Minibinder design against a DUF2017 domain-containing protein

The target is a DUF2017 domain-containing protein from Bacteroidota.

Target sequence: MNYEIVEMDPYSGSEAKVYSIIPEGEEETLFEKFVDENIVSYKEEIKDILKRLKQIGHTTGARESFFKHEGDNEFVRKYGKYVWALYDDEERKLRLYCLRFANVAIILGGGGYKDKSVIKWQDDEKLSEEARKIMAYAESIIKQLDDGDLYWSNNGTELEGNLKNYDNE

Starting binder sequence: MKSKKEKIYERAKEIFDKYADLIREGKEDEVLELILKNEDESSFFKEAGISPESVFKKIKAMPGGKSIELIESIFRIVFSRAR

Predicted starting complex, target first:
Amino acid sequence: MNYEIVEMDPYSGSEAKVYSIIPEGEEETLFEKFVDENIVSYKEEIKDILKRLKQIGHTTGARESFFKHEGDNEFVRKYGKYVWALYDDEERKLRLYCLRFANVAIILGGGGYKDKSVIKWQDDEKLSEEARKIMAYAESIIKQLDDGDLYWSNNGTELEGNLKNYDNE
Amino acid sequence: MKSKKEKIYERAKEIFDKYADLIREGKEDEVLELILKNEDESSFFKEAGISPESVFKKIKAMPGGKSIELIESIFRIVFSRAR
């Protein structure tokens, strides 16, 4: 699968780096698409998420308590431990799927609205789509980290290497 | 010391602030036309790899009265992918 990992500079800071992904053939990051899709209906919830991302990068790091772990029963391979969901503070109406690497880095995917009647994200079409998408990126990204094509900087806080992952033979 | 992306974001904010009153009045199409006619501003967007049309489409889609803070957040998100 082809994609580019880009840093979300306004949200990256001394406590954590924040990234997202541009799929092949698209202009927007997955996070930008998530915002576009939800800003009209869930304006206050989006504002909460943006404030939390700022806190993560500049003040607190990506503390585990900000996230819900999503990579358990459907993604039982070695990559599921990195898949988490960030949520808004209002009434936890939104889920934003991401990869979390300790407290020092996150890679933002997409997400959507989770109705209170939906018990498992697997029972919601949009959430299932976005969760499976970030899991596919997790597999590719973790494999590249294992292979050394992607790697952490000397201080362990920045992604370096093959940020633009395109199959060029 | 400011990164290349921080300089790009600061310039984008300057352009936004220049037109903030018109944006607040709902004249996003007029602002887009002014940007496209201004050689310095249109060149900035081209060099950043960011379509001014895509930015103003997002601003037009926003609900109700325009929140300047939210519009600025949209700029930050869009310009995170600038080159």

All structures described here, and all gains or losses in binding, are computed estimates rather than measurements.

Round 1 makes the swaps V55R, I77F and V78I in the starting binder, which serves as the reference until a variant outranks it. Binder Ile77 rests against target Tyr11, Phe31, Glu32, Val35 and Leu50, Val78 grazes target Glu32, and Val55 has no stable contact. Predicted affinity decreases sharply, and no reliable bound arrangement emerges. Phenylalanine may be too bulky here, but any of the swaps could be responsible.

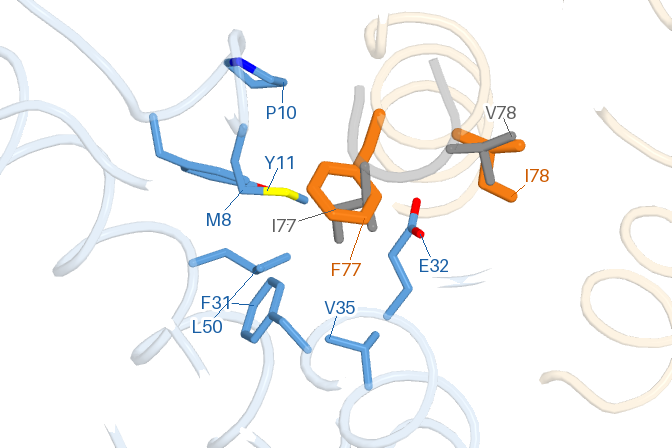
Binder I77F and V78I near target Tyr11, Phe31, Glu32 and Val35, with old side chains gray, new ones orange and target residues blue. The close-ups each come from a single predicted structure, whose polar contacts are dashed; the text goes by what most predictions agree on, which may be fewer bonds.

Round 2 tries K66E on a binder loop, where the lysine has no lasting target contact. Predicted binding is much stronger, and this variant becomes the reference. Glu66 forms a salt bridge with target Lys43, while binder Pro63 leaves target Val40. The swap probably turns repulsion between like charges into attraction.

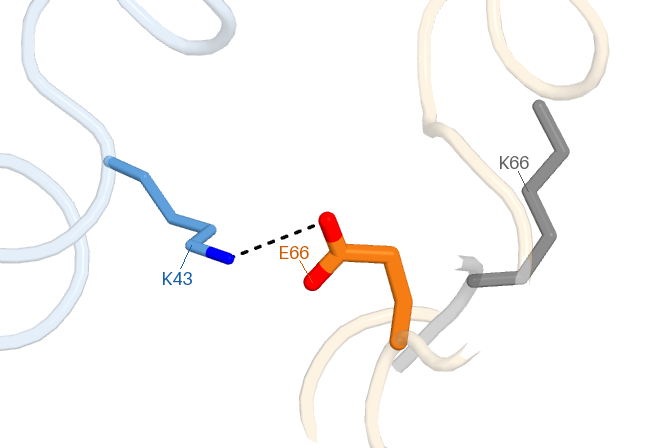
Binder K66E with target Lys43.

Round 3 combines A61K, S73D and R76F. Binder Ala61 brushes target Val40, Ser73 lightly touches target Tyr11 and Leu50, and Arg76 lies against target Pro10. The modelled interaction gets stronger, and all three swaps carry forward. Asp73 meets target Leu50 and pairs with target Lys54, Phe76 keeps the proline contact, and Lys61 skims target Asp36 and Val40. Binder Tyr9 also gains target Asp9 and Pro10, and binder Met62 gains target Ile39. The new charge pair plausibly helps, though its effect is not isolated.

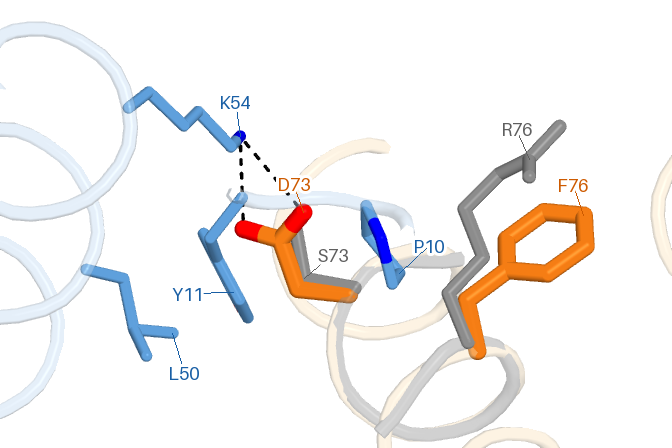
Binder S73D and R76F with target Pro10, Tyr11, Leu50 and Lys54.

Round 4 makes I77L, where the reference's isoleucine sits against target Tyr11, Phe31 and Glu32. Predicted affinity decreases, so isoleucine stays. Leucine contacts target Phe31, Glu32 and Val35 but loses Tyr11, and binder Phe76 comes off target Pro10. The two side chains are equal in size, which suggests that the position of the branch matters.

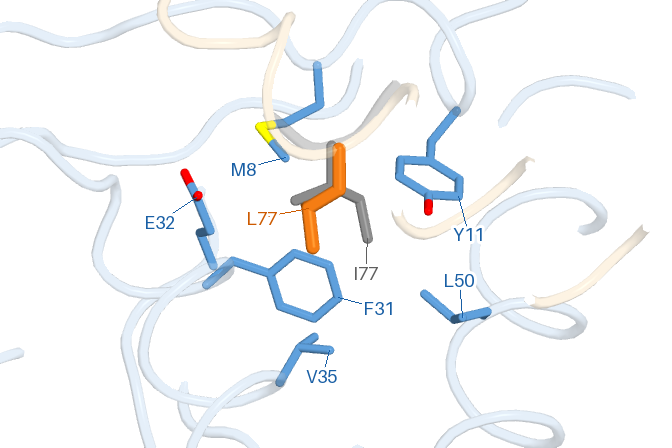
Binder I77L among target Tyr11, Phe31, Glu32 and Val35.

Round 5 tests K58R. Binder Lys58 forms salt bridges with target Glu28, Glu32 and Asp36 and also lies along Glu32. Predicted binding is much weaker, and the swap is dropped. Arginine bridges to target Glu28 and Asp36 but shifts its packing from Glu32 to Asp36, and binder Phe76 loses target Pro10. Despite the shared charge, arginine's broad, flat tip may fit this acidic cluster less well.

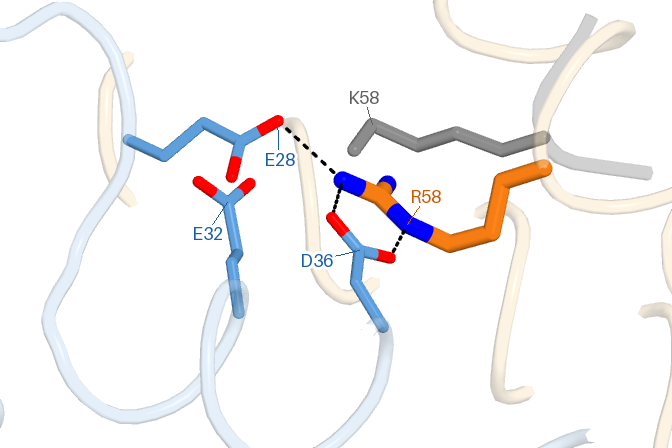
Binder K58R with target Glu28, Glu32 and Asp36.

Round 6 joins K58R to K5R and Y9Q. Binder Lys58 sits in the same acidic cluster, Lys5 hydrogen-bonds to the target's Glu7 backbone and pairs with its Asp9, and Tyr9 leans on target Asp9 and Pro10. The modelled interaction gets far weaker, leaving the reference in place. Arg5 keeps the polar contacts and Gln9 retains only target Asp9. Binder Ser80 gains a hydrogen bond to that residue's backbone, while binder Ile77 loses target Phe31. Arg58 preserves the salt bridges this time but again fails to pack against target Glu32, a possible weakness common to both arginine variants.

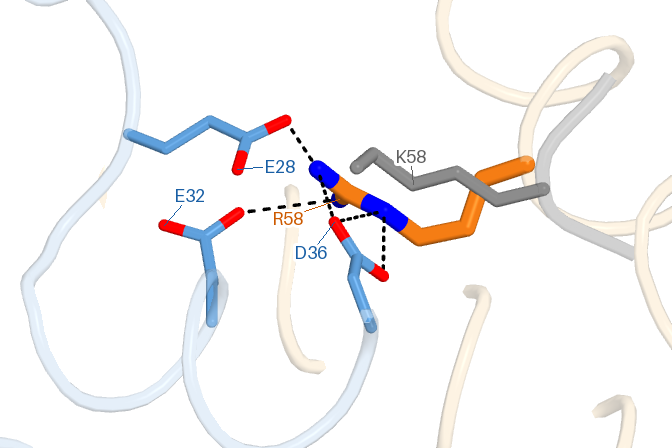
The binder's K58R swap beside target Glu28, Glu32 and Asp36.

Round 7 pairs D73L with S80T. Binder Asp73 touches target Leu50 and bridges to target Lys54, while Ser80 rests on target Met8. Predicted affinity decreases greatly, and neither swap is kept. Leu73 contacts target Tyr11, Leu50 and Lys54, and Thr80 stays on Met8. Binder Arg81 reaches target Ile22, but binder Lys58 stops packing against target Glu32. Losing the charge pair at position 73 may outweigh the added nonpolar contact, although threonine could also contribute.

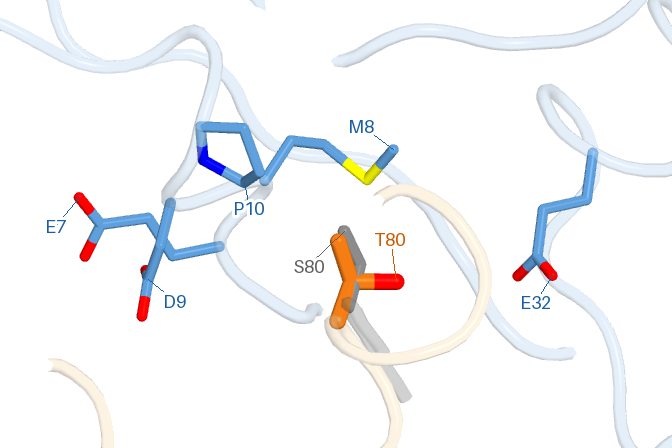
Binder S80T near target Glu7, Met8, Asp9 and Pro10.

Round 8 makes R81M, replacing a binder arginine that lies across target Glu27 and Glu28 and forms a salt bridge with target Glu32. Predicted binding is far weaker, so Arg81 remains. The variant has no dependable modelled placement. The likely cause is that methionine offers length but no positive charge to this acidic surface.

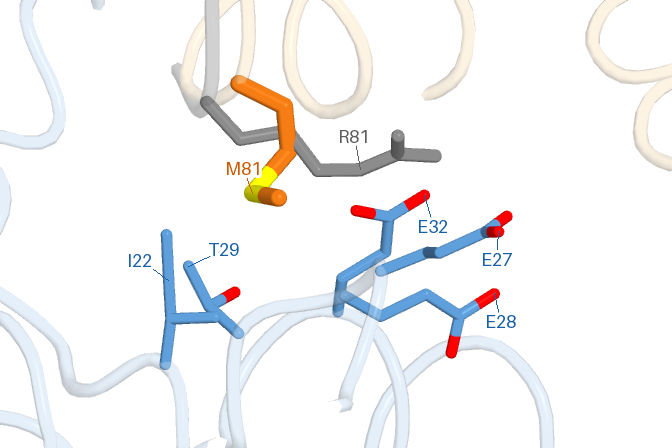
Binder R81M with target Ile22, Glu27, Glu28, Thr29 and Glu32.

Round 9 tries R83H at the binder's C-terminus, where arginine pairs with target Glu4. The modelled interaction gets weaker, and the reference stands. Histidine makes no persistent target contact, presumably because it is shorter and mostly uncharged.

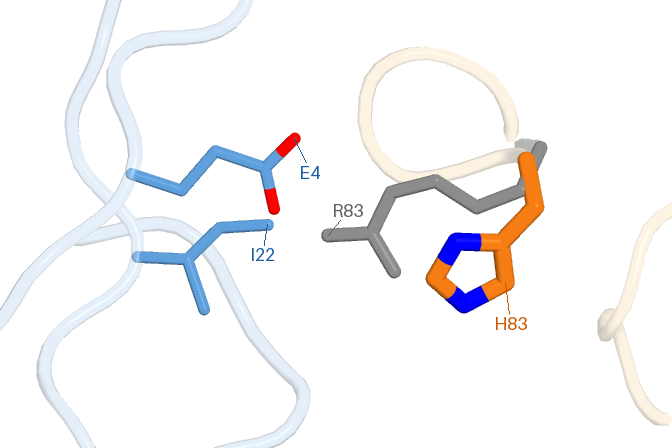
Binder R83H with target Glu4 and Ile22.

Round 10 combines K5N, K61Y and F76V. Binder Lys5 engages the target's Glu7 backbone and Asp9, Lys61 skims target Asp36 and Val40, and Phe76 covers target Pro10. There is a large decrease in predicted affinity, and the set is discarded. Asn5 and Val76 only graze target Asp9 and Pro10 respectively, and Tyr61 has no stable partner. Binder Lys58, Met62 and Ile77 also lose packing. Shorter side chains at 5 and 76 may lack the reach, but their effects cannot be separated from the tyrosine's.

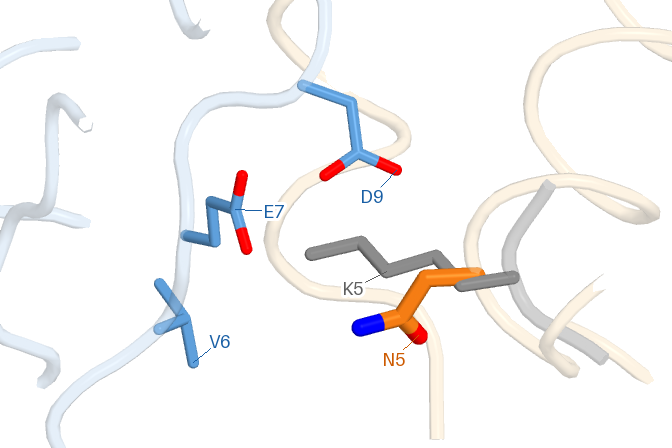
Binder K5N with target Val6, Glu7 and Asp9.

Round 11 makes D73S, F79M and S80N. Binder Asp73 engages target Leu50 and Lys54, Ser80 touches target Met8, and Phe79 has no regular target contact. Predicted binding is much weaker, and nothing carries forward. Asn80 adds hydrogen bonds to the target backbone at Glu7 and Asp9, Met79 stays unengaged, and Ser73 keeps only faint contacts. Binder Arg81 trades packing for a salt bridge at target Glu28, while binder Lys58 and Met62 lose packing. As in round 7, the missing bridge to target Lys54 is a plausible cost.

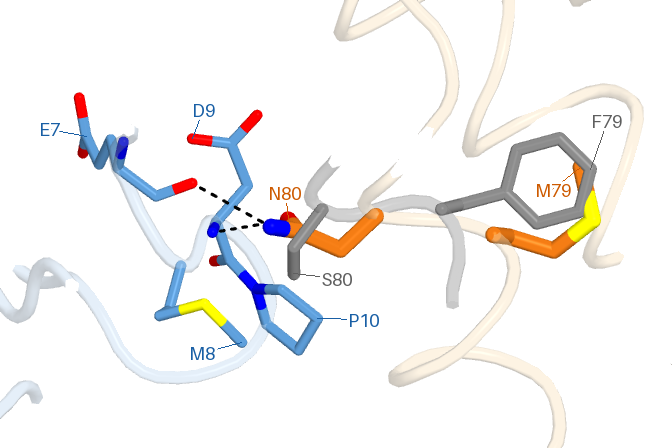
Binder S80N and F79M with target Glu7, Met8, Asp9 and Pro10.

Round 12 couples D73Q with I77V, changing the binder's aspartate at target Leu50 and Lys54 and its isoleucine at target Tyr11, Phe31 and Glu32. The modelled interaction gets much weaker, so both are dropped. Gln73 hydrogen-bonds to target Tyr11 and touches Leu50 and Lys54 without a salt bridge, while Val77 keeps isoleucine's partners. The lost charge, the smaller hydrophobic side chain or both may explain the result.

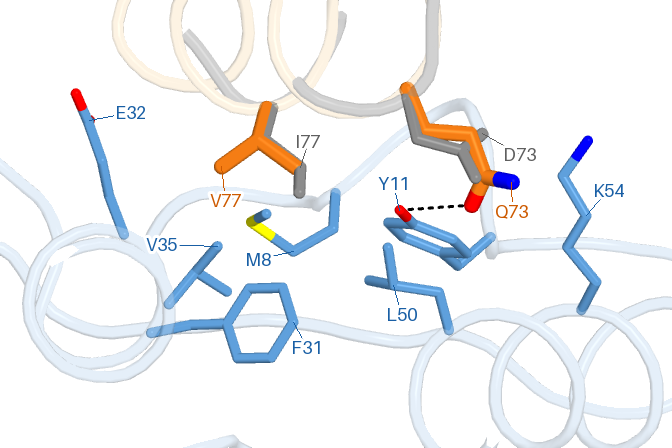
Binder I77V and D73Q with target Tyr11, Phe31, Glu32, Leu50 and Lys54.

Round 13 makes M62L and S67D in a binder loop. Met62 rests on target Ile39, and Ser67 has no consistent target contact. Predicted affinity increases, making this the new reference. Asp67 lies against target Lys43 and forms salt bridges with it and target Lys47. Leu62 keeps target Ile39, which binder Ile74 now also touches. Charge pairing seems the likelier contributor, echoing round 2, but neither swap is tested alone.

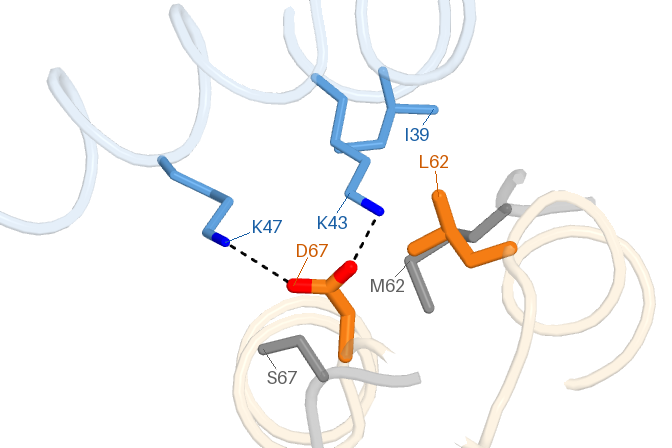
Binder M62L and S67D with target Ile39, Lys43 and Lys47.

Round 14 tries L70M with V78I. Binder Leu70 nestles against target Ile39, Lys43 and Lys47, and Val78 grazes target Glu32. Predicted binding is weaker, and the reference holds. Both new side chains keep the old partners, so the local contacts do not explain the decline. Elsewhere, binder Pro63 gains target Val40 and Lys43, binder Lys61 loses target Asp36 and Val40, and binder Lys58 loses its packing against target Glu32. This may reflect a less favorable seating of the binder.

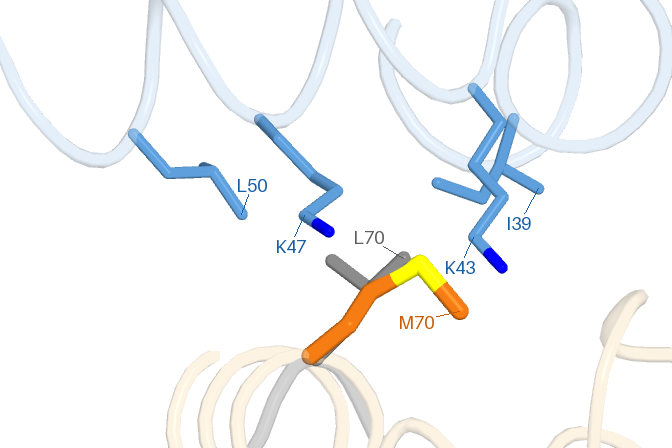
Binder L70M with target Ile39, Lys43, Lys47 and Leu50.

Round 15 applies L70Q to the same binder leucine, set among target Ile39, Lys43 and Lys47. Predicted affinity decreases steeply, and leucine is retained. The variant yields no convincing bound structure. A polar amide probably suits neither the target's isoleucine nor the hydrocarbon stems of its lysines.

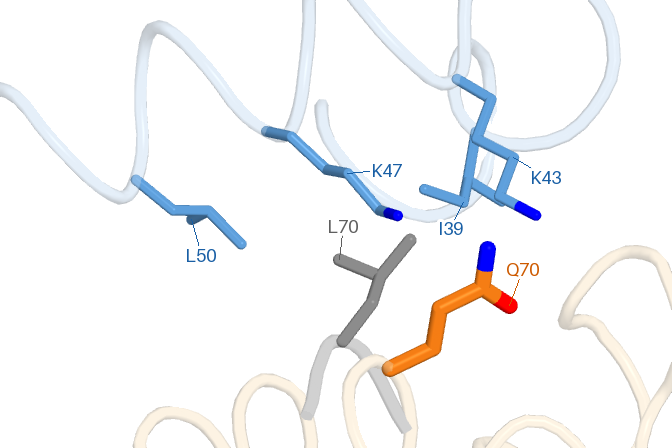
Binder L70Q with target Ile39, Lys43, Lys47 and Leu50.

The best design overall comes from round 13 and carries A61K, M62L, K66E, S67D, S73D and R76F. Its predicted binding is much stronger than that of the start, and its interface is modelled with confidence.

Final binder sequence: MKSKKEKIYERAKEIFDKYADLIREGKEDEVLELILKNEDESSFFKEAGISPESVFKKIKKLPGGEDIELIEDIFFIVFSRAR

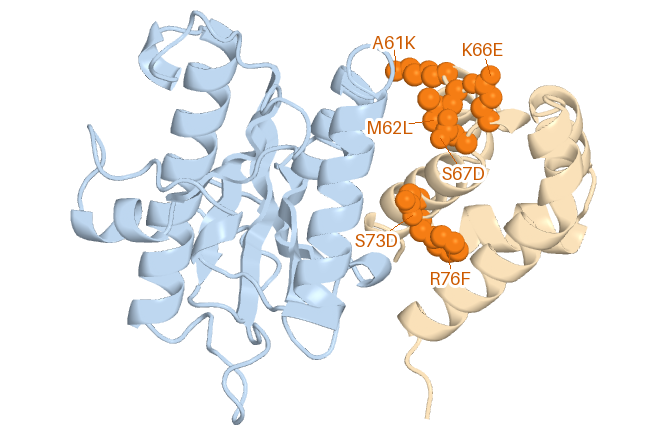
The whole final complex, with the target pale blue, the binder pale orange and side chains that differ from the start as orange spheres.

The predictions favor a binder that matches the target's charged patches. Facing the acidic surface, they favor lysine at binder position 58 for target Glu28 and Glu32, arginine at 81 for target Glu32, and arginine at 83 for target Glu4, each supported by a single swap. Binder Lys5 and Tyr9 near target Asp9, and binder Lys61 at target Asp36, rest on combined swaps only. Facing target Lys43, Lys47 and Lys54, the predictions favor acidic binder residues at 66, 67 and 73. Only Glu66 is tested alone, and its salt bridge is not among the final model's steady contacts.

Between these patches, the models prefer closely fitting hydrophobic side chains: binder Ile77 against target Tyr11 and Phe31, and binder Leu70 with Leu62 and Ile74 around target Ile39. They disfavor removing the paired charges or placing a polar amide at binder position 70, and added hydrogen bonds do not rescue variants lacking binder Asp73. Even conservative swaps call for caution, since K58R and I77L each lower predicted affinity.